Fitting a helical minibinder to a RimI-like acetylase

The site on this target, a ribosomal protein S18 acetylase RimI-like enzyme from Bacillales, poses a problem of mixed chemistry. Leucines and prolines lie close to exposed backbone, polar amides and charges of both signs. A binder has to cover the greasy surfaces while compensating any polar group it takes out of water.

The target sequence is MSTIETRLSLGVDAQQLVDIDNSGIWNDSNAPVELAGKTAEEYALQNPPGTQIVATKDGFVCGYVGFRAPTPLPSNQHVTQLDIGVHPDYQGFGVGRKLIEAAKAYAAEQGKHKLSLRVMATNTKAIAFYQSCGFIEQGRLIDEFYVGGRYVDDIMMYVLL

The starting 63-residue minibinder is LSPRLKELARQAMEIYAELQALLEAGSKDKARIEELIQRLREVRDAIHATWEKETGKFASFRR

Here is the predicted structure of the unmutated complex.
Amino acid sequence: MSTIETRLSLGVDAQQLVDIDNSGIWNDSNAPVELAGKTAEEYALQNPPGTQIVATKDGFVCGYVGFRAPTPLPSNQHVTQLDIGVHPDYQGFGVGRKLIEAAKAYAAEQGKHKLSLRVMATNTKAIAFYQSCGFIEQGRLIDEFYVGGRYVDDIMMYVLL
Amino acid sequence: LSPRLKELARQAMEIYAELQALLEAGSKDKARIEELIQRLREVRDAIHATWEKETGKFASFRR
Repeated sequence: MSTIETRLSLGVDAQQLVDIDNSGIWNDSNAPVELAGKTAEEYALQNPPGTQIVATKDGFVCGYVGFRAPTPLPSNQHVTQLDIGVHPDYQGFGVGRKLIEAAKAYAAEQGKHKLSLRVMATNTKAIAFYQSCGFIEQGRLIDEFYVGGRYVDDIMMYVLL
Repeated sequence: LSPRLKELARQAMEIYAELQALLEAGSKDKARIEELIQRLREVRDAIHATWEKETGKFASFRR
């Protein structure tokens, strides 16, 4: 049986998590900055254990979702912004959907009203995936990034909980 | 690591140690667990801001 499970990140996950970012999944179509090249120690500093939900398949960490407040404003704290990554060898197994399901459940348990995320317009696969998870475009920042020799829009998507 | 980043890392480790202990003990105190997770996120955000200020690079920025 091949089951995808989710849980809070642990200190021992850092190497497997950074391996996801170093796996070649990030490029000029889906990241506005360089995300690869970190050590496990640097990754754990920037993503302390307990601040992410991880997905495991057959005991291997294969994906993550992180959470942040979009702004520090008290009036904005009913919104949680997500970021998500899935190891390329584990794409097509429903890992991202499980992570979104876990993120929705976790945020609802905390009394949050809204999940949001931002995605580059050139990341058409991720946009289609988020739409299949119930996310809807709420706005678009035109030419927000200059990356890969081109201007790229930053798309804002949401789902109400 | 700068002294500020080292201190923030220490704070994150301290909060995580309490969180880990509660989870391993099977604690039903959801409010405390949620409080610790929120404090960890706040420290992480401070780490990100400090990292950006000191290096000119973004700590975590996915799209």

All structures and binding effects here come from a computer model's assessment of the interface, and none is measured. Each round mutates the best design so far, the incumbent, and is compared with it.

In round 1, the binder carrying I47M is predicted to underperform the incumbent in binding the target. I47, on the binder's second helix, rests against target L45. With methionine, the model cannot place the binder reliably. A longer, more flexible chain may fit this spot less well, and isoleucine stays.

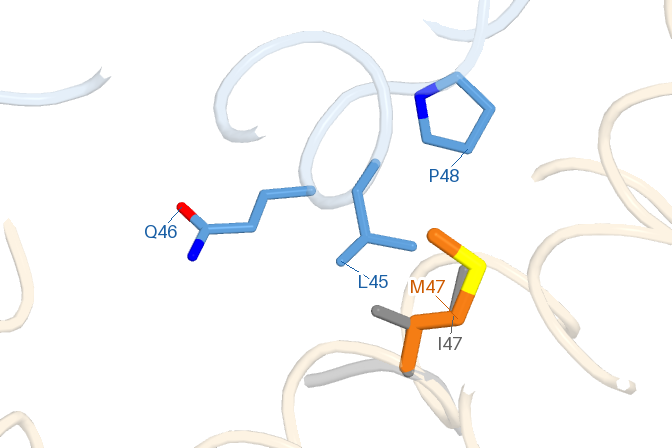
I47M, laid onto the earlier design's pose near target L45, Q46 and P48, with the old side chain gray, the new one orange and target residues blue. These views use one predicted model apiece and draw its polar contacts as dashes; the text goes by what most predictions agree on, which may be fewer bonds.

Round 2 tests I47L, and predicted affinity falls relative to the incumbent. Again no dependable pose replaces the one with I47 against target L45. Leucine is as large and about as greasy as isoleucine, so the position of the branch probably matters.

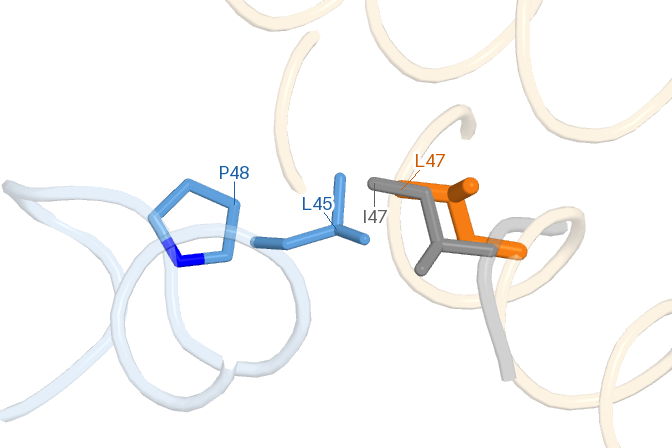
I47L beside target L45 and P48.

Round 3, W51T/R63E, weakens modelled affinity. Binder W51 lies against target L45. The binder's terminal R63 touches target P32, R118, V119, M120 and F145 and forms a salt bridge with D154. The variant's placement is uncertain. Losing the large ring or bringing an acid toward D154 could each be costly, and the pair does not separate them.

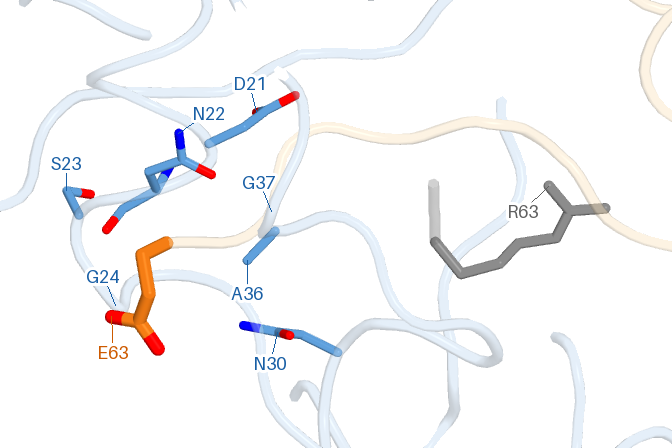
R63E, laid onto the earlier design's pose, with target residues including D21, N22 and N30.

With L40P in round 4, the binder is predicted to bind less tightly. Binder L40 covers target G50, whereas the proline variant finds no convincing pose. Proline lacks the backbone NH that a helix uses for hydrogen bonding, so it may distort the second helix as well as remove packing.

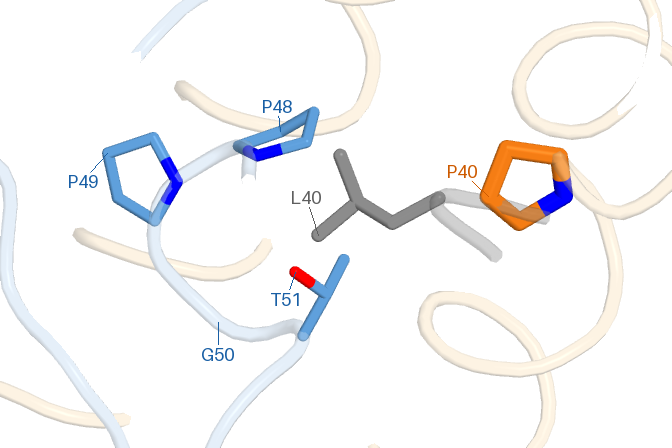
L40P, laid onto the earlier design's pose, near target P48, P49, G50 and T51.

Round 5 concerns E34R/I37Q, and computed binding improves greatly. Binder E34 sits near another acid, target E109. Arginine turns that repulsion into a salt bridge, hydrogen bonds to the E109 backbone and touches target Q110. One helical turn along, Q37 keeps isoleucine's contact with target Y106 and adds packing and a hydrogen bond to Q110. Some contacts lapse elsewhere, including the salt bridge from binder R62 to target D21. Both new side chains seem suited to this polar target helix, though neither can be credited alone. The double mutant becomes the incumbent.

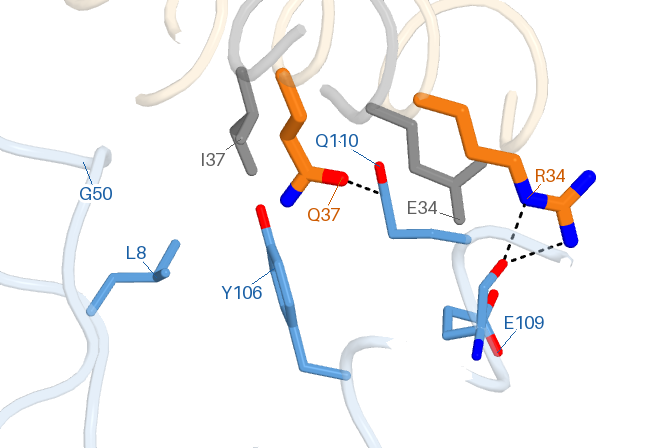
E34R/I37Q with target Y106, E109 and Q110.

In round 6, there is reason to expect that Y16S/R44D makes binding much weaker. Y16, on the binder's first helix, covers target P49 and G50. Binder R44 leans on target P48 and hydrogen bonds to the backbone of F67. No reliable complex emerges, but serine lacks the ring's surface, and aspartate lacks arginine's reach and donor groups. Either could contribute.

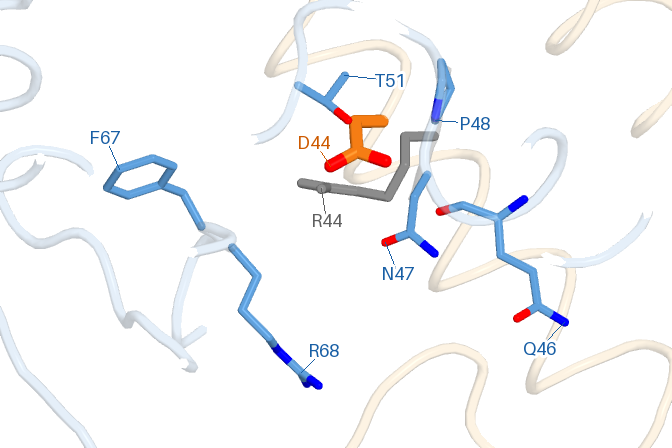
R44D near target P48, T51, F67 and R68.

The H48M binder of round 7 is predicted to bind less well than the incumbent. Binder H48 touches target Q46 and hydrogen bonds to its backbone and to target R68. Methionine keeps only the packing, and binder W51 also loses target L45. The inference is that this position needs polar bonding as well as bulk.

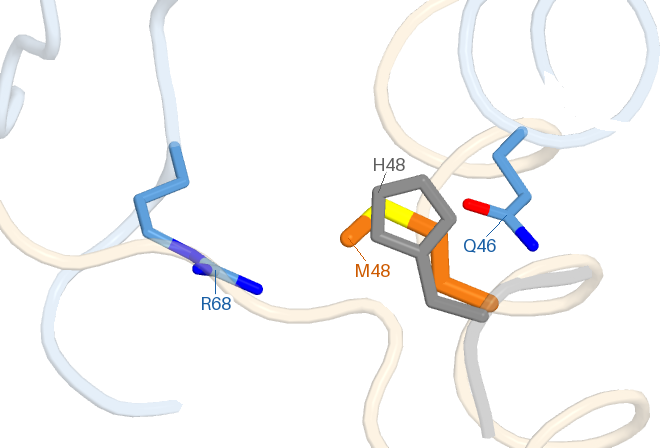
H48M beside target Q46 and R68.

Round 8 tests F58L, and predicted affinity roughly matches the incumbent's. F58, in the binder's tail, sits against target V33, which leucine only grazes. Meanwhile binder R62 trades contact with target R68 for D21, L35 and Y64. These shifts may compensate, or the V33 contact may be worth little. F58 is retained.

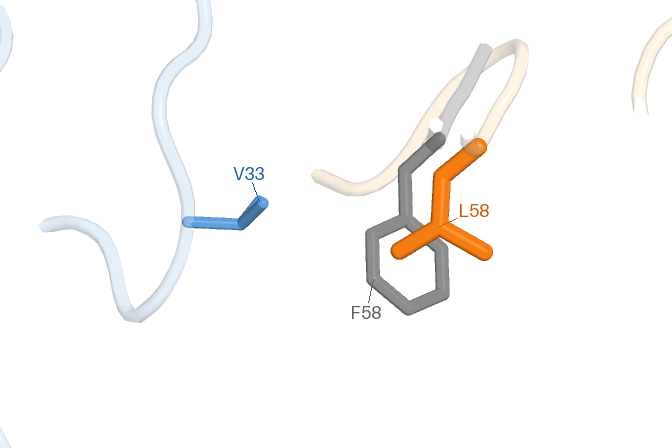
F58L beside target V33.

Round 9, R63D, lowers modelled affinity. In this incumbent, R63 only brushes target Q81, R118 and F145. Aspartate gains a hydrogen bond to the backbone of target V119 but sits near target D154. Repulsion between the acids plausibly outweighs the new bond.

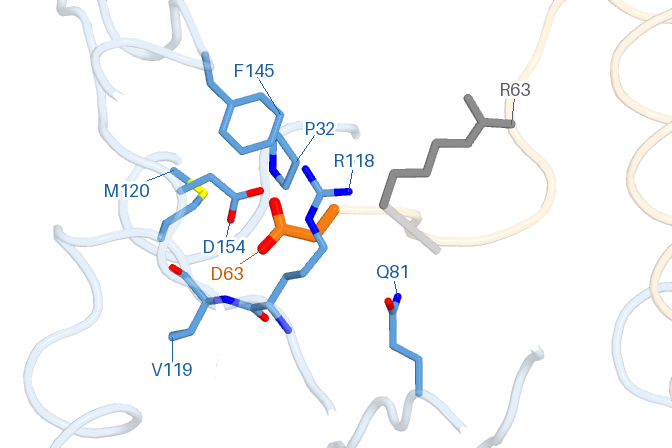
R63D among target Q81, R118, V119, F145 and D154.

With L5W/I47V in round 10, the binder is expected to bind far less tightly. Both positions face target L45, which binder L5 skims and I47 contacts fully. The model cannot settle the variant's position. Tryptophan may crowd the area while valine leaves a gap, but their effects cannot be told apart.

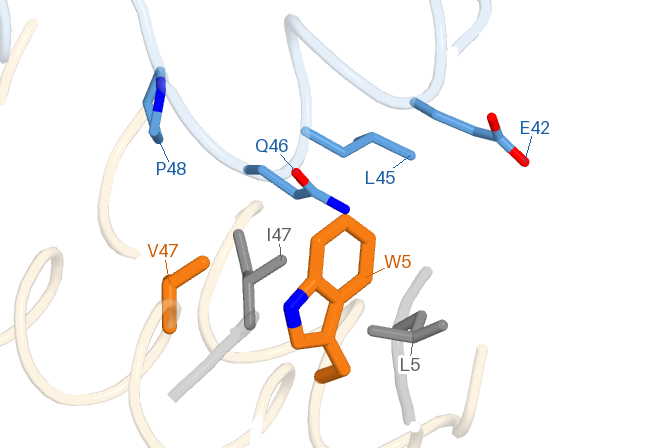
L5W/I47V near target E42, L45, Q46 and P48.

Round 11 concerns L40E, and computed binding worsens sharply. Binder L40 now lies over target G50 and T51, and the glutamate variant has no trustworthy pose. Glutamate is comfortable in helices, so the likely cost is burying a charge without a partner. Together with L40P, this suggests a need for nonpolar packing from an intact helix.

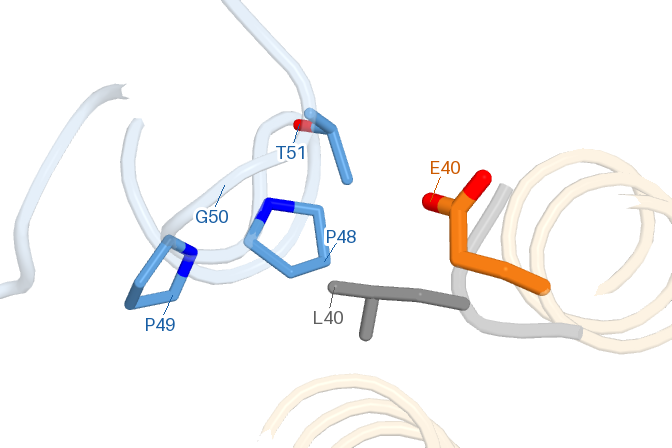
L40E beside target P48, P49, G50 and T51.

In round 12, Y16I/R34A is expected to make binding much weaker. Where binder Y16 covers target P49 and G50, isoleucine scarcely reaches P48 and P49. Alanine gives up the bonds from R34 to target E109 and holds no lasting contact. Binder A12 and L40 also lose target P48 and G50, respectively. Two separate patches loosen together, so neither mutation takes sole blame.

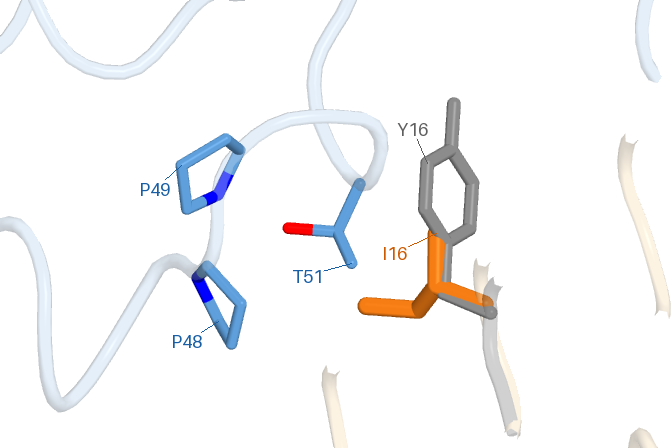
Y16I near target P48, P49 and T51, with the old binder laid onto the new pose.

The Y16F binder of round 13 is predicted to outperform the incumbent in binding. Phenylalanine keeps the ring against target P49 and G50 and also reaches target L10. Only a hydroxyl is removed, which suggests that a wholly nonpolar ring settles better into this leucine and proline patch. Y16F is carried forward with E34R/I37Q.

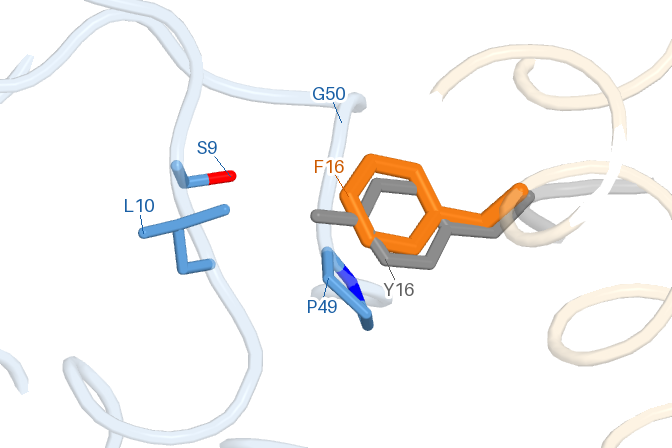
Y16F with target S9, L10, P49 and G50.

Round 14 tests F16Q, and predicted affinity decreases. Glutamine still touches target P49 but loses L10 and G50, and binder Q37 no longer packs against target Q110. A flexible amide is probably a poor substitute for a flat hydrophobic face, and F16 stays.

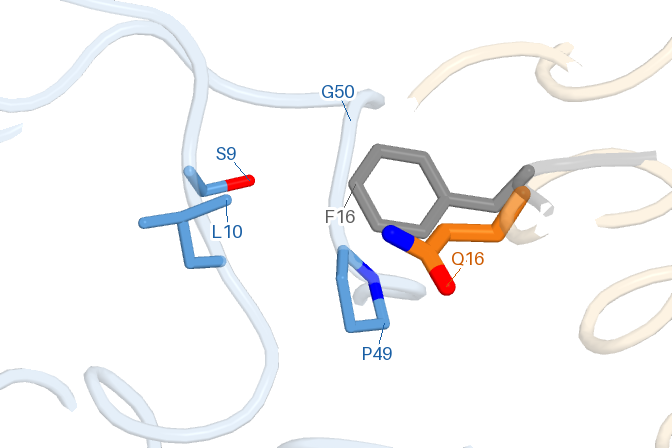
F16Q with target S9, L10, P49 and G50.

Round 15, R44G/F58Y, greatly weakens modelled affinity. Binder R44 lies along target P48 and T51 and bonds to the F67 backbone, and glycine does none of this. Y58 preserves the contact with target V33. Binder D45 picks up target R68 and A69, while binder R41 loses its hydrogen bond to target Y106. The contacts point toward R44G, which may also loosen the helix, although it is not tested alone.

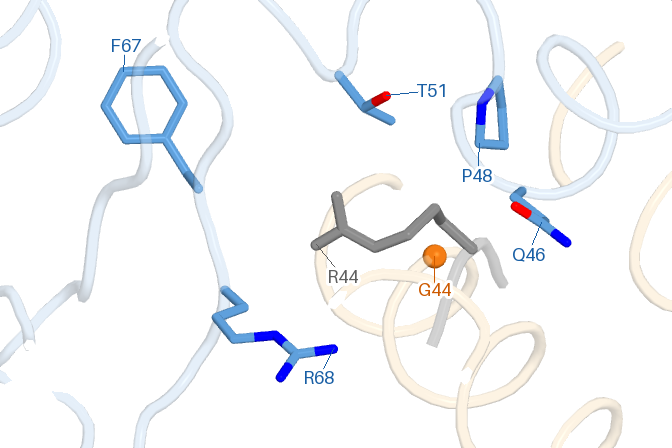
R44G near target P48, T51, F67 and R68.

With R34Y/R44L in round 16, the binder is predicted to hold the target far less tightly. The incumbent's arginines engage target E109 and the F67 backbone, and the variant cannot be positioned with confidence. Tyrosine cannot make the salt bridge and leucine's side chain cannot donate a hydrogen bond, so both changes may hurt.

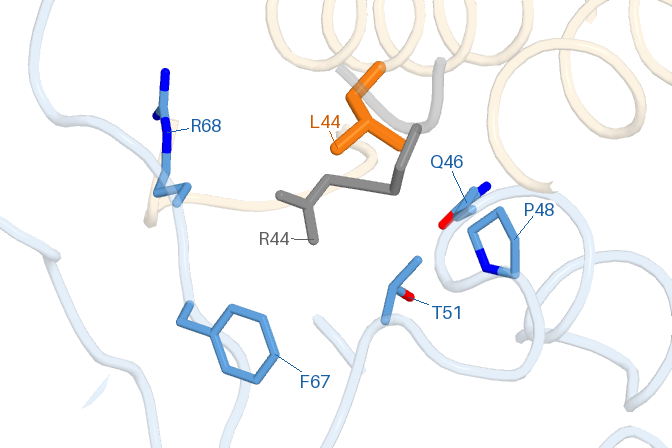
R44L near target Q46, P48, T51 and F67.

Round 17 concerns R44W, and computed binding worsens greatly. The arginine's contacts with target P48, T51 and F67 give way to an unresolved pose. This single mutation shows that position 44 matters to the prediction in its own right. A rigid indole presumably cannot copy a slender chain with hydrogen bond donors at its tip, a reading that also fits the aspartate, glycine and leucine variants.

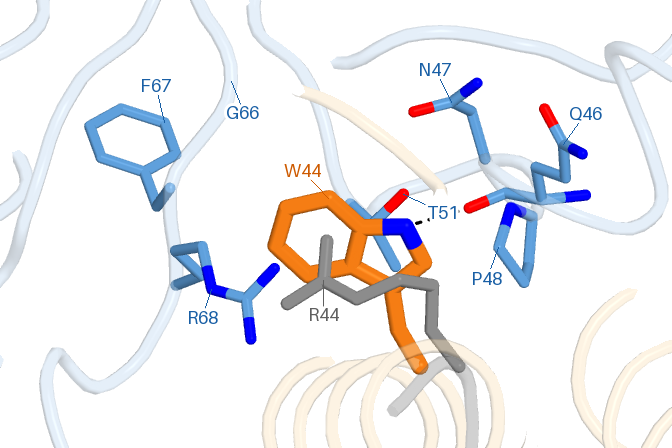
R44W among target P48, T51, G66, F67 and R68.

The best design overall is Y16F/E34R/I37Q, with a confidently modelled interface and far better predicted binding than the start. Its sequence is LSPRLKELARQAMEIFAELQALLEAGSKDKARIRELQQRLREVRDAIHATWEKETGKFASFRR

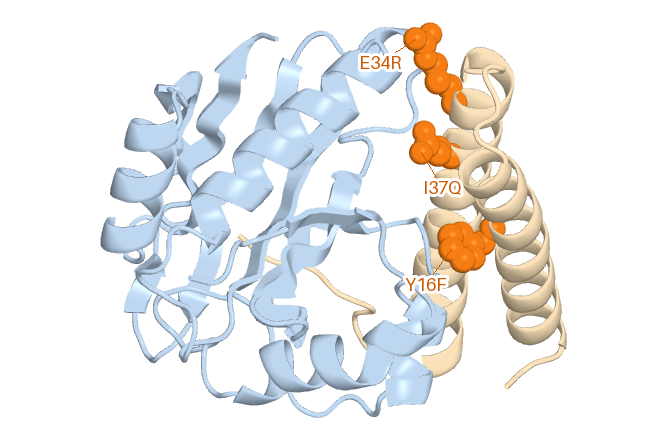
The whole final complex, with the target pale blue, the binder pale orange and the side chains of Y16F/E34R/I37Q as orange spheres.

The predictions favor a binder that matches each patch separately. Over target L10 and the loop from P48 to T51, they favor a nonpolar aromatic ring at binder position 16 and leucine at 40, with arginine at 44 reaching the target's F67 backbone. Facing target Y106, E109 and Q110, they favor arginine at 34 and glutamine at 37, supported as a pair. Near target L45 and Q46, they prefer isoleucine at 47 and a hydrogen-bonding histidine at 48. Binder W51 packs alongside, though its share is not isolated, and position 58 tolerates leucine.

They disfavor acids near target E109 or D154, proline or glutamate at binder position 40, loss of the ring at 16 and replacement of arginine at 44. At 47, even a conservative hydrophobic swap is predicted to cost affinity.